# Designing an antibody Fv against arsenate reductase

The target is arsenate reductase (glutaredoxin) from Campylobacterales. The site mixes exposed glutamates and basic side chains with leucine, isoleucine and proline, so a binder must cover nonpolar surface while accommodating the charges beside it. All structures and binding changes here are computed predictions, not observations.

Target sequence: MSTIEIWHNNRCSKSRAAFNYLKEHDYSIVVREYLKELPSREELQLVLTKLNSKPSEIIRKKEKLFRELNLKDASEEELLEAMIKHPKLIERPIVVRADRAIIARPLELIEEIL

Starting heavy and light variable domains: VH: QVQLVQSGAEVKKPGSSVKVSCKASGGTSNRKILSWVRQAPGQGLEWMGWIVRTRGTTNYAQKFQGRVIITADESSNTAYMELNSLKSEDTAVYYCAKYNFGLGGGIMSGGNSLFDIWGQGTMVTVSS VL: DIVLTQTPLSLPVSLGDQASISCRSSQSLLSSNGNNSLHWYLQKPGQSPKLLIYKVSNRFSGVPDRFSGSGSGTDFTLKISRVEAEDLGVYFCSQTDDDLRVTFGAGTKLELK

The predicted pose of the binder on its target:
């Protein structure tokens, strides 16, 4: 059974829901506390590959910091750098299984990779 | 090619119920979330709800809450929509449709999802 | 709940005309994942709706390049550079929210004068 990694923020209700769902269904879970142990460029690029996504597709554009950093017209590389410097800009929860990942919004999208 | 094939047209009396089926043909097993959408004659499209086929979890539009029941039989690759307490204004074509989450980049969230595969539609006529 | 308002509801044209259809959202459609979540469907007479344009401006496979989409936030436009007979039908804009709940515009009927 593949280990499932969750990029978890315990203050986020969607993140807690995804964690509890995986726990209740007896999956092997690794909790990635990306706000405490900040992701490297390489780690973030790998998860973007698994999401089949660009930085602009996972950055939290409604976050106050996004506006404060003037990221509206930023390049994909600039958005990646912003997320490396400020991981709270990364959309959550990211759920990773083997070579695929999803953002569990809504929770039920988890079923697409299980 | 993947197709959604729905049950045939039905004529119903007010107060009765209808149950429309939607069977995946050509192997759509990888996409587990399916919606029902209806269209009254000469009118627009109206989303009714979705189901996660593998779990039976549903989400219904407020308008249909309490009257609609969406179910699935994974073994037969078939979903069902049942609408109770029928009224004449429920006369419509009922469609099943599958979400696609992967077009244009593959991020799996509500904002990236759309319907790329639709059933042929089932006409339900409610008349005295 | 998000409301999509299409204008016009009926658009009479001659073949070869340029056509323009507006879709206005009651709220910004900028999703949490960074994309505007607006799509366009065409329903020809007697047929199921078919996907035409996704995520504002991306043509679905097989859609001719005379179709283009534009806009952001709350204001979106579908344009047809030269209307052909096969383009006649009803055009719907659509959005899907973060809970996979869907809203459609009321539709714009593209029809011959």
């Amino acid at each position: 059974m593949s280990t499932i990694e969750i990029w978890h923020n315990n203050r986020c209700s969607k993140s807690r829901a995804a964690f509890n769902y995986l726990k209740e269904h007896d999956y092997s879970i690794v909790v990635r506390e990306y706000l405490k142990e900040l992701p490297s460029r390489e780690e973030l690029q790998l998860v973007l590959t698994k999401l089949n996504s660009k930085p602009s597709e996972i950055i939290r554009k409604k976050e106050k910091l996004f506006r404060e950093l003037n990221l509206k017209d930023a390049s994909e590389e600039e958005l990646l750098e912003a997320m490396i410097k400020h991981p709270k800009l990364i959309e959550r929860p990211i759920v990773v299984r083997a070579d695929r990942a999803i953002i569990a919004r809504p929770l039920e999208l988890i079923e697409e990779i299980l | 090619q993947v197709q959604l094939v729905q049950s045939g047209a039905e004529v119903k009396k007010p107060g009765s119920s209808v149950k429309v089926s939607c069977k995946a043909s050509g192997g759509t097993s990888n996409r587990k979330i399916l919606s029902w959408v209806r269209q009254a004659p000469g009118q627009g499209l109206e989303w009714m709800g979705w189901i996660v086929r593998t779990r039976g979890t549903t989400n219904y539009a407020q308008k249909f809450q309490g009257r609609v029941i969406i179910t699935a039989d994974e073994s037969s690759n078939t979903a069902y929509m049942e609408l109770n307490s029928l009224k004449s204004e429920d006369t419509a074509v009922y469609y099943c449709a599958k979400y696609n989450f992967g077009l244009g980049g593959g991020i799996m969230s509500g904002g990236n999802s759309l319907f790329d595969i639709w059933g042929q539609g089932t006409m339900v006529t409610v008349s005295s | 709940d998000i409301v999509l308002t299409q204008t016009p509801l009926s658009l009479p044209v001659s073949l070869g005309d340029q056509a323009s259809i507006s879709c206005r959202s009651s709220q910004s459609l900028l999703s949490s994942n960074g994309n505007n979540s607006l799509h366009w469907y065409l329903q020809k007479p007697g047929q199921s709706p078919k996907l035409l344009i996704y995520k504002v401006s991306n043509r679905f496979s097989g859609v001719p390049d005379r179709f283009s989409g534009s806009g952001s936030g709350t204001d979106f436009t579908l344009k047809i550079s030269r209307v052909e007979a096969e383009d006649l039908g009803v055009y719907f804009c659509s959005q899907t929210d973060d809970d996979l709940r869907v809203t459609f515009g009321a539709g714009t009927k593209l029809e011959l004068k």

Numbering is sequential along each chain, and binder residues are labelled heavy or light. Each trial applies its swaps to the template, the best design so far, and is compared with it.

Trial 1. With heavy Phe101Lys, heavy Met108Arg and light Leu30Val, predicted binding gets better. In CDR-H3, Phe101 packed against target Leu109 and Glu112, and Met108 against target Ile102 and Glu112; neither replacement keeps a steady contact. Light position 30 only grazes target Lys62 either way. The pose shifts, bringing heavy Arg31 and Lys32 against target Glu112 and trading some hydrogen bonds. Added positive charge may suit the acidic surface, but no swap is isolated. All three enter the template.

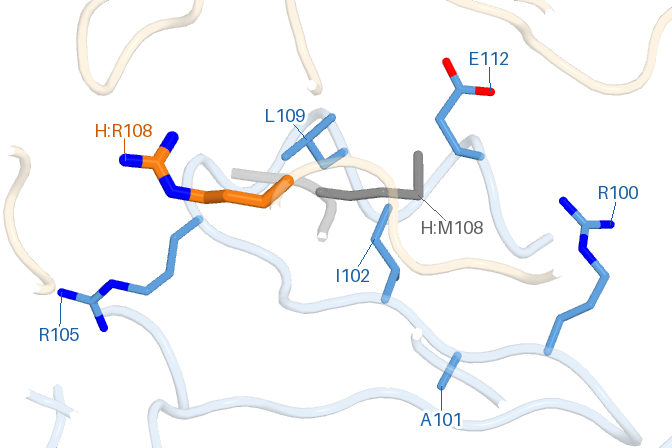
Heavy Met108Arg near target Ile102, Leu109 and Glu112, with the old side chain gray, the new one orange and target residues blue. Here and below, any dashes link polar atoms that lie close in one sampled model; a bond that most other predictions lack is treated as absent in the text.

Trial 2. The variant with heavy Asn30His, Arg31Lys and Gly106Phe is expected to bind far more weakly than the template. In CDR-H1, position 30 stays marginal, while Lys31 only brushes target Glu112, where arginine packed. Phe106 in CDR-H3 loses glycine's backbone hydrogen bond to target Leu51, perhaps because the loop needs glycine's flexibility. Either loss could matter, and the swaps are dropped.

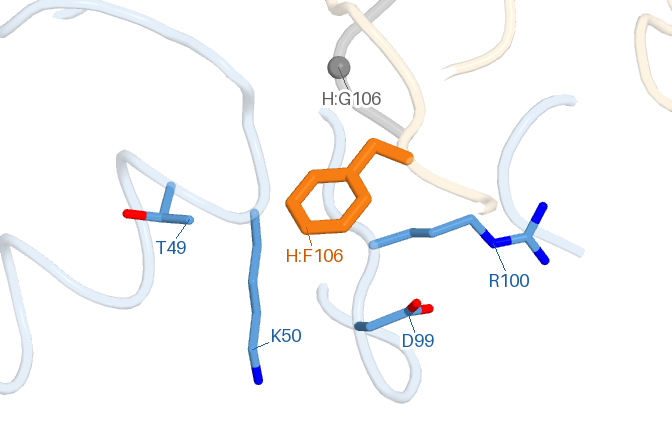
Heavy Gly106Phe near target Thr49, Lys50 and Arg100, with the old binder overlaid on the new pose.

Trial 3. Heavy Arg55Asn with light Asp98Ile registers as a probable no-op for predicted affinity. Asn55 in CDR-H2 retains the hydrogen bond to target Tyr21 and the packing on target Glu111, but gives up the Glu111 salt bridge and contact with target His25. Light position 98 remains peripheral. The salt bridge looks dispensable, unless other changes offset its loss. The template stands.

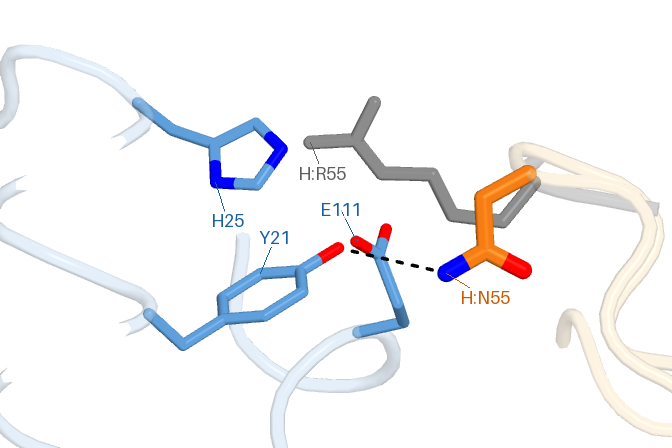
Heavy Arg55Asn beside target Tyr21, His25 and Glu111.

Trial 4. Heavy Lys32Tyr merits a look because it severely impairs predicted binding. This CDR-H1 lysine hydrogen-bonds to the backbone of target Glu111, and both packs against target Glu112 and bonds to it through its own backbone. Tyrosine yields no reliable pose, so its contacts are unknown. A slender, positive side chain plausibly suits this acidic helix end better than a bulky ring. Lysine stays.

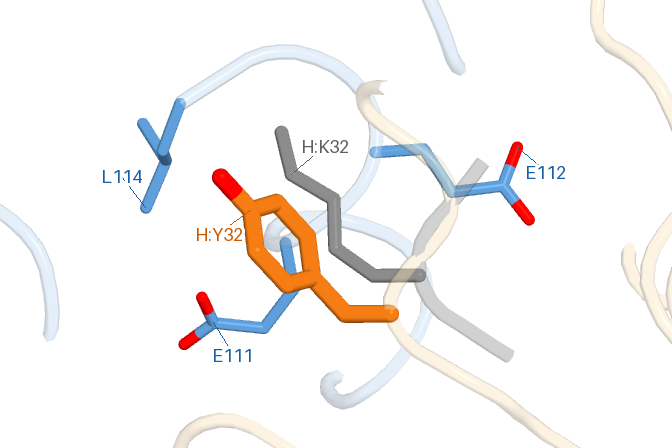
Heavy Lys32Tyr with target Glu111, Glu112 and Leu114.

Trial 5. Here heavy Asn30Asp, light Ser32Phe and light Asn35Pro lower predicted binding. Asp30 gains a salt bridge to target Arg100, but CDR-L1 loses its polar contacts. Pro35 merely rests on target Glu57, where asparagine hydrogen-bonded to target Lys61 and the Ser56 backbone. Phe32 has no steady contact, and neighboring backbone bonds to target Lys61 and Lys62 vanish. These losses probably outweigh the new ion pair, and nothing is kept.

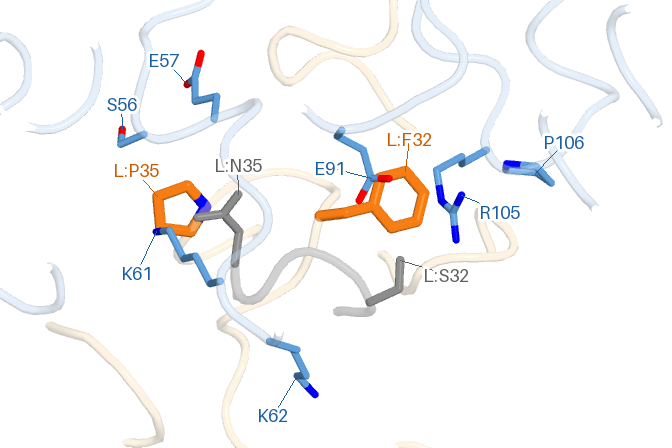
Light Asn35Pro and Ser32Phe near target Ser56, Glu57, Lys61 and Lys62.

Trial 6. For heavy Arg108Asn, the computed verdict is neutral. Arginine had no steady contact, and asparagine only skims target Glu57. Heavy Lys32 adds a hydrogen bond to the backbone of target Leu114, without evident benefit. Positive charge at heavy position 108 thus seems unnecessary, though the template retains it.

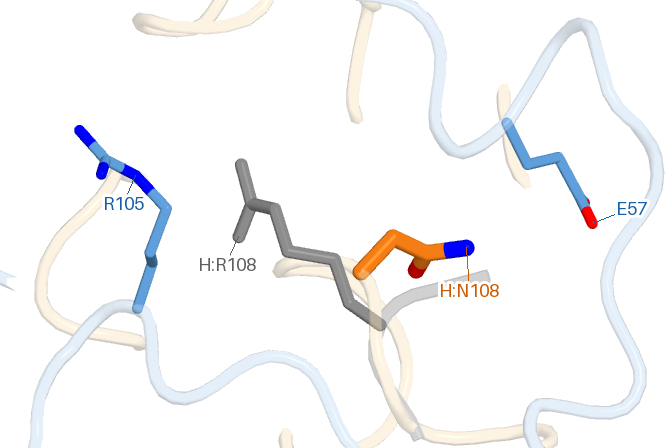
Heavy Arg108Asn near target Glu57 and Arg105.

Trial 7. When it comes to heavy Leu103Ser, Ile107Phe and Ser109Arg, modelled binding gets worse. None of these CDR-H3 positions had a steady contact, and Ser103 still has none. Phe107 now packs against target Ile102. Arg109 pairs with target Glu91 but also approaches target Arg105. That repulsion, or heavy Arg31 losing its packing on target Glu112, may outweigh the gains. The swaps are discarded.

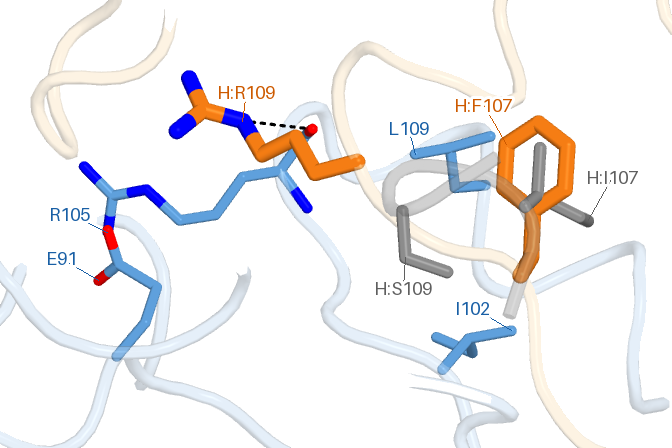
Heavy Ser109Arg and Ile107Phe near target Glu91, Ile102 and Arg105, with the old binder overlaid on the new pose.

Trial 8. The heavy Ile33Phe variant is predicted to bind more strongly than the template. At this CDR-H1 position, isoleucine offered only a backbone hydrogen bond to target Glu112. Phenylalanine instead lies across target Glu108, Leu109 and Glu112. Its ring likely covers the leucine and the nonpolar stems of both glutamates. This single swap joins the template.

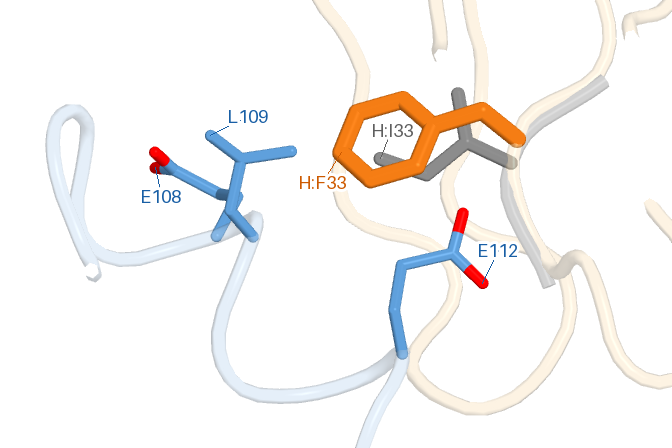
Heavy Ile33Phe against target Glu108, Leu109 and Glu112.

Trial 9. Heavy Lys101Phe is flagged for a large predicted affinity loss. Restoring the original phenylalanine recovers its packing on target Leu109 and Glu112, where lysine had no steady contact, but heavy Arg31 stops packing on that glutamate. The ring may crowd a patch that heavy Phe33 already covers, or lysine may help through longer-range attraction to the glutamates. Lysine is retained.

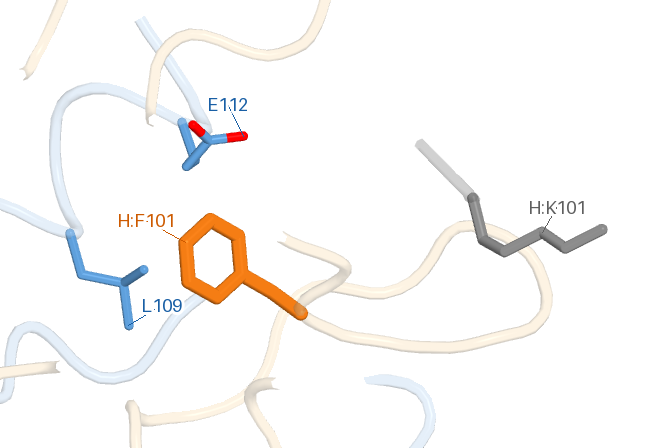
Heavy Lys101Phe beside target Leu109 and Glu112, with the old binder overlaid on the new pose.

Trial 10. Heavy Ser113Ala is of interest because it weakens computed binding. Neither side chain at this CDR-H3 position steadily touches the target, so the contacts do not explain the result. The hydroxyl might help shape the loop. Serine remains.

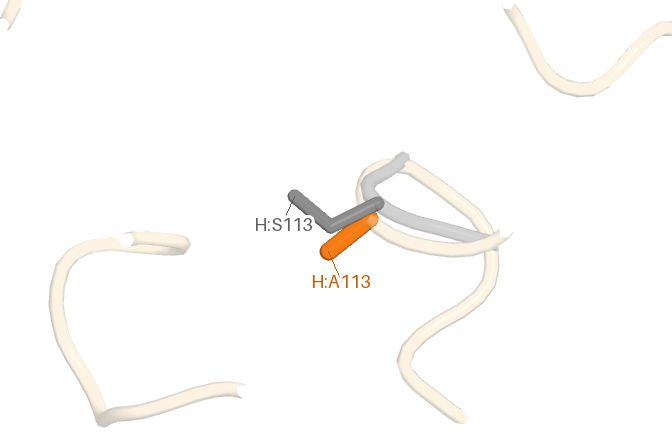
Heavy Ser113Ala, with no target residue near enough to draw.

Trial 11. Here heavy Arg55Asn and Asn112Thr raise predicted binding. Asn55 again forfeits the salt bridge to target Glu111 while keeping its packing there and its hydrogen bond to target Tyr21. In CDR-H3, Thr112 packs against target Leu109 and Glu112, as asparagine did, and its methyl group may suit the leucine better. The neutral result of trial 3 points toward threonine as the cause, but template and companion swap both differ, so credit is uncertain. Both swaps carry forward.

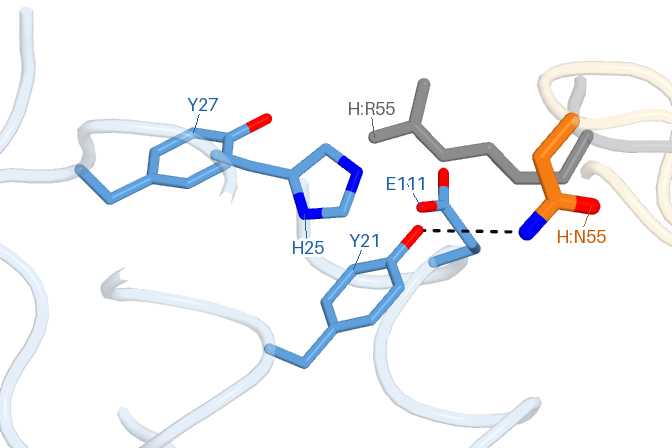
Heavy Arg55Asn near target Tyr21, His25, Tyr27 and Glu111.

Trial 12. For heavy Leu103Asp, light Gly34Arg and light Leu100Ile, the predicted verdict is a loss. Asp103 abandons leucine's packing on target Ile102 and its backbone hydrogen bond to target Asn52. Arg34 only skirts target Arg105, Pro106 and Leu109, while Ile100 in CDR-L3 preserves the packing on the latter two. The pose shifts, adding some heavy-chain packing but breaking CDR-L1 hydrogen bonds to target Glu57 and Lys62. Replacing a hydrophobic contact with a charge is one plausible cause. The template is unchanged.

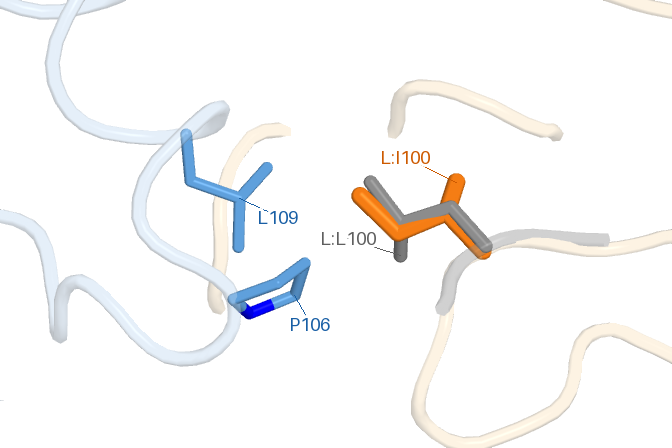
Light Leu100Ile against target Pro106 and Leu109.

Trial 13. With heavy Phe33His, predicted binding gets much worse. Histidine packs against the same target Glu108, Leu109 and Glu112, and even adds hydrogen bonds to Glu112. These apparently cannot compensate for placing a smaller, polar ring, which is costlier to strip of water, over the leucine. The swap is dropped.

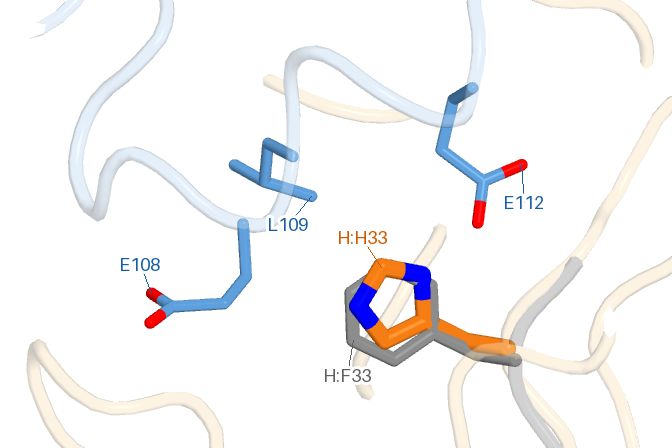
Heavy Phe33His against target Glu108, Leu109 and Glu112.

Trial 14. The heavy Phe33Val variant is expected to bind far more weakly than the template. Valine loses the ring's packing and, like the original isoleucine, makes only a backbone hydrogen bond to target Glu112. Light Asn33 and Lys55 also lose their bonds to target Glu57. Hydrophobicity without reach seems insufficient, and phenylalanine stays.

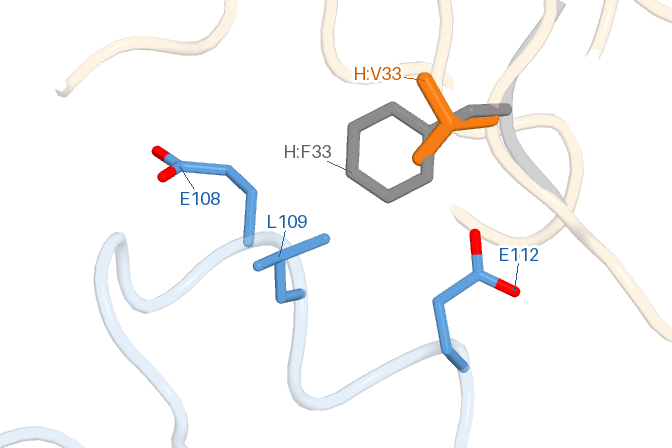
Heavy Phe33Val near target Glu108, Leu109 and Glu112.

The best design overall comes from trial 11. It carries heavy Ile33Phe, Arg55Asn, Phe101Lys, Met108Arg and Asn112Thr, plus light Leu30Val. It is predicted to bind far better than the starting design, with a confidently modelled interface.

Final sequences: VH: QVQLVQSGAEVKKPGSSVKVSCKASGGTSNRKFLSWVRQAPGQGLEWMGWIVRTNGTTNYAQKFQGRVIITADESSNTAYMELNSLKSEDTAVYYCAKYNKGLGGGIRSGGTSLFDIWGQGTMVTVSS VL: DIVLTQTPLSLPVSLGDQASISCRSSQSLVSSNGNNSLHWYLQKPGQSPKLLIYKVSNRFSGVPDRFSGSGSGTDFTLKISRVEAEDLGVYFCSQTDDDLRVTFGAGTKLELK

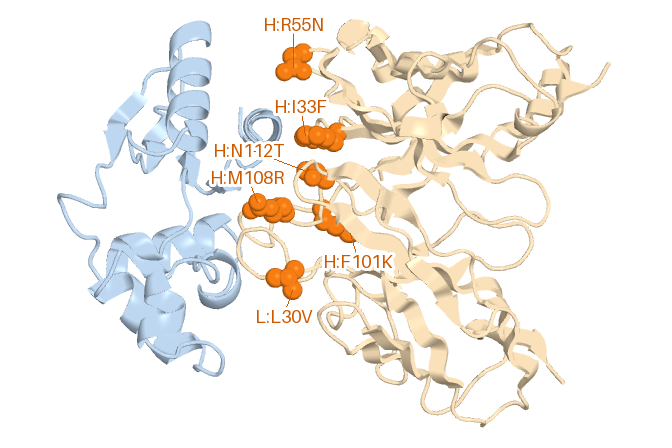
The final complex, with the target pale blue, the binder pale orange and side chains that differ from the start shown as orange spheres.

The predictions favor a binder centered on the target helix bearing Glu108, Leu109, Glu111 and Glu112. Heavy position 33 needs a large nonpolar ring, and heavy Lys32 and Lys101 both outperform the aromatics tried in their place. Heavy Arg31 forms a salt bridge with target Glu112, and heavy Thr112 packs alongside. In CDR-H2, Trp50, Val52 and Thr54, all untested, engage target Glu108 and Glu111, while a neutral hydrogen-bonding residue appears sufficient at position 55.

Around this core, the modelled interface places leucines at heavy 103 against target Ile102 and at light 100 against target Pro106 and Leu109. Polar light Ser31, Asn33, Asn35 and Lys55 hold the target's Glu57, Lys61 and Lys62. The predictions argue against a small or polar residue at heavy 33, alanine at heavy 113 and, less certainly, disturbing heavy Gly106 or the CDR-L1 hydrogen bonds. Extra salt bridges or hydrogen bonds do not by themselves guarantee stronger predicted binding.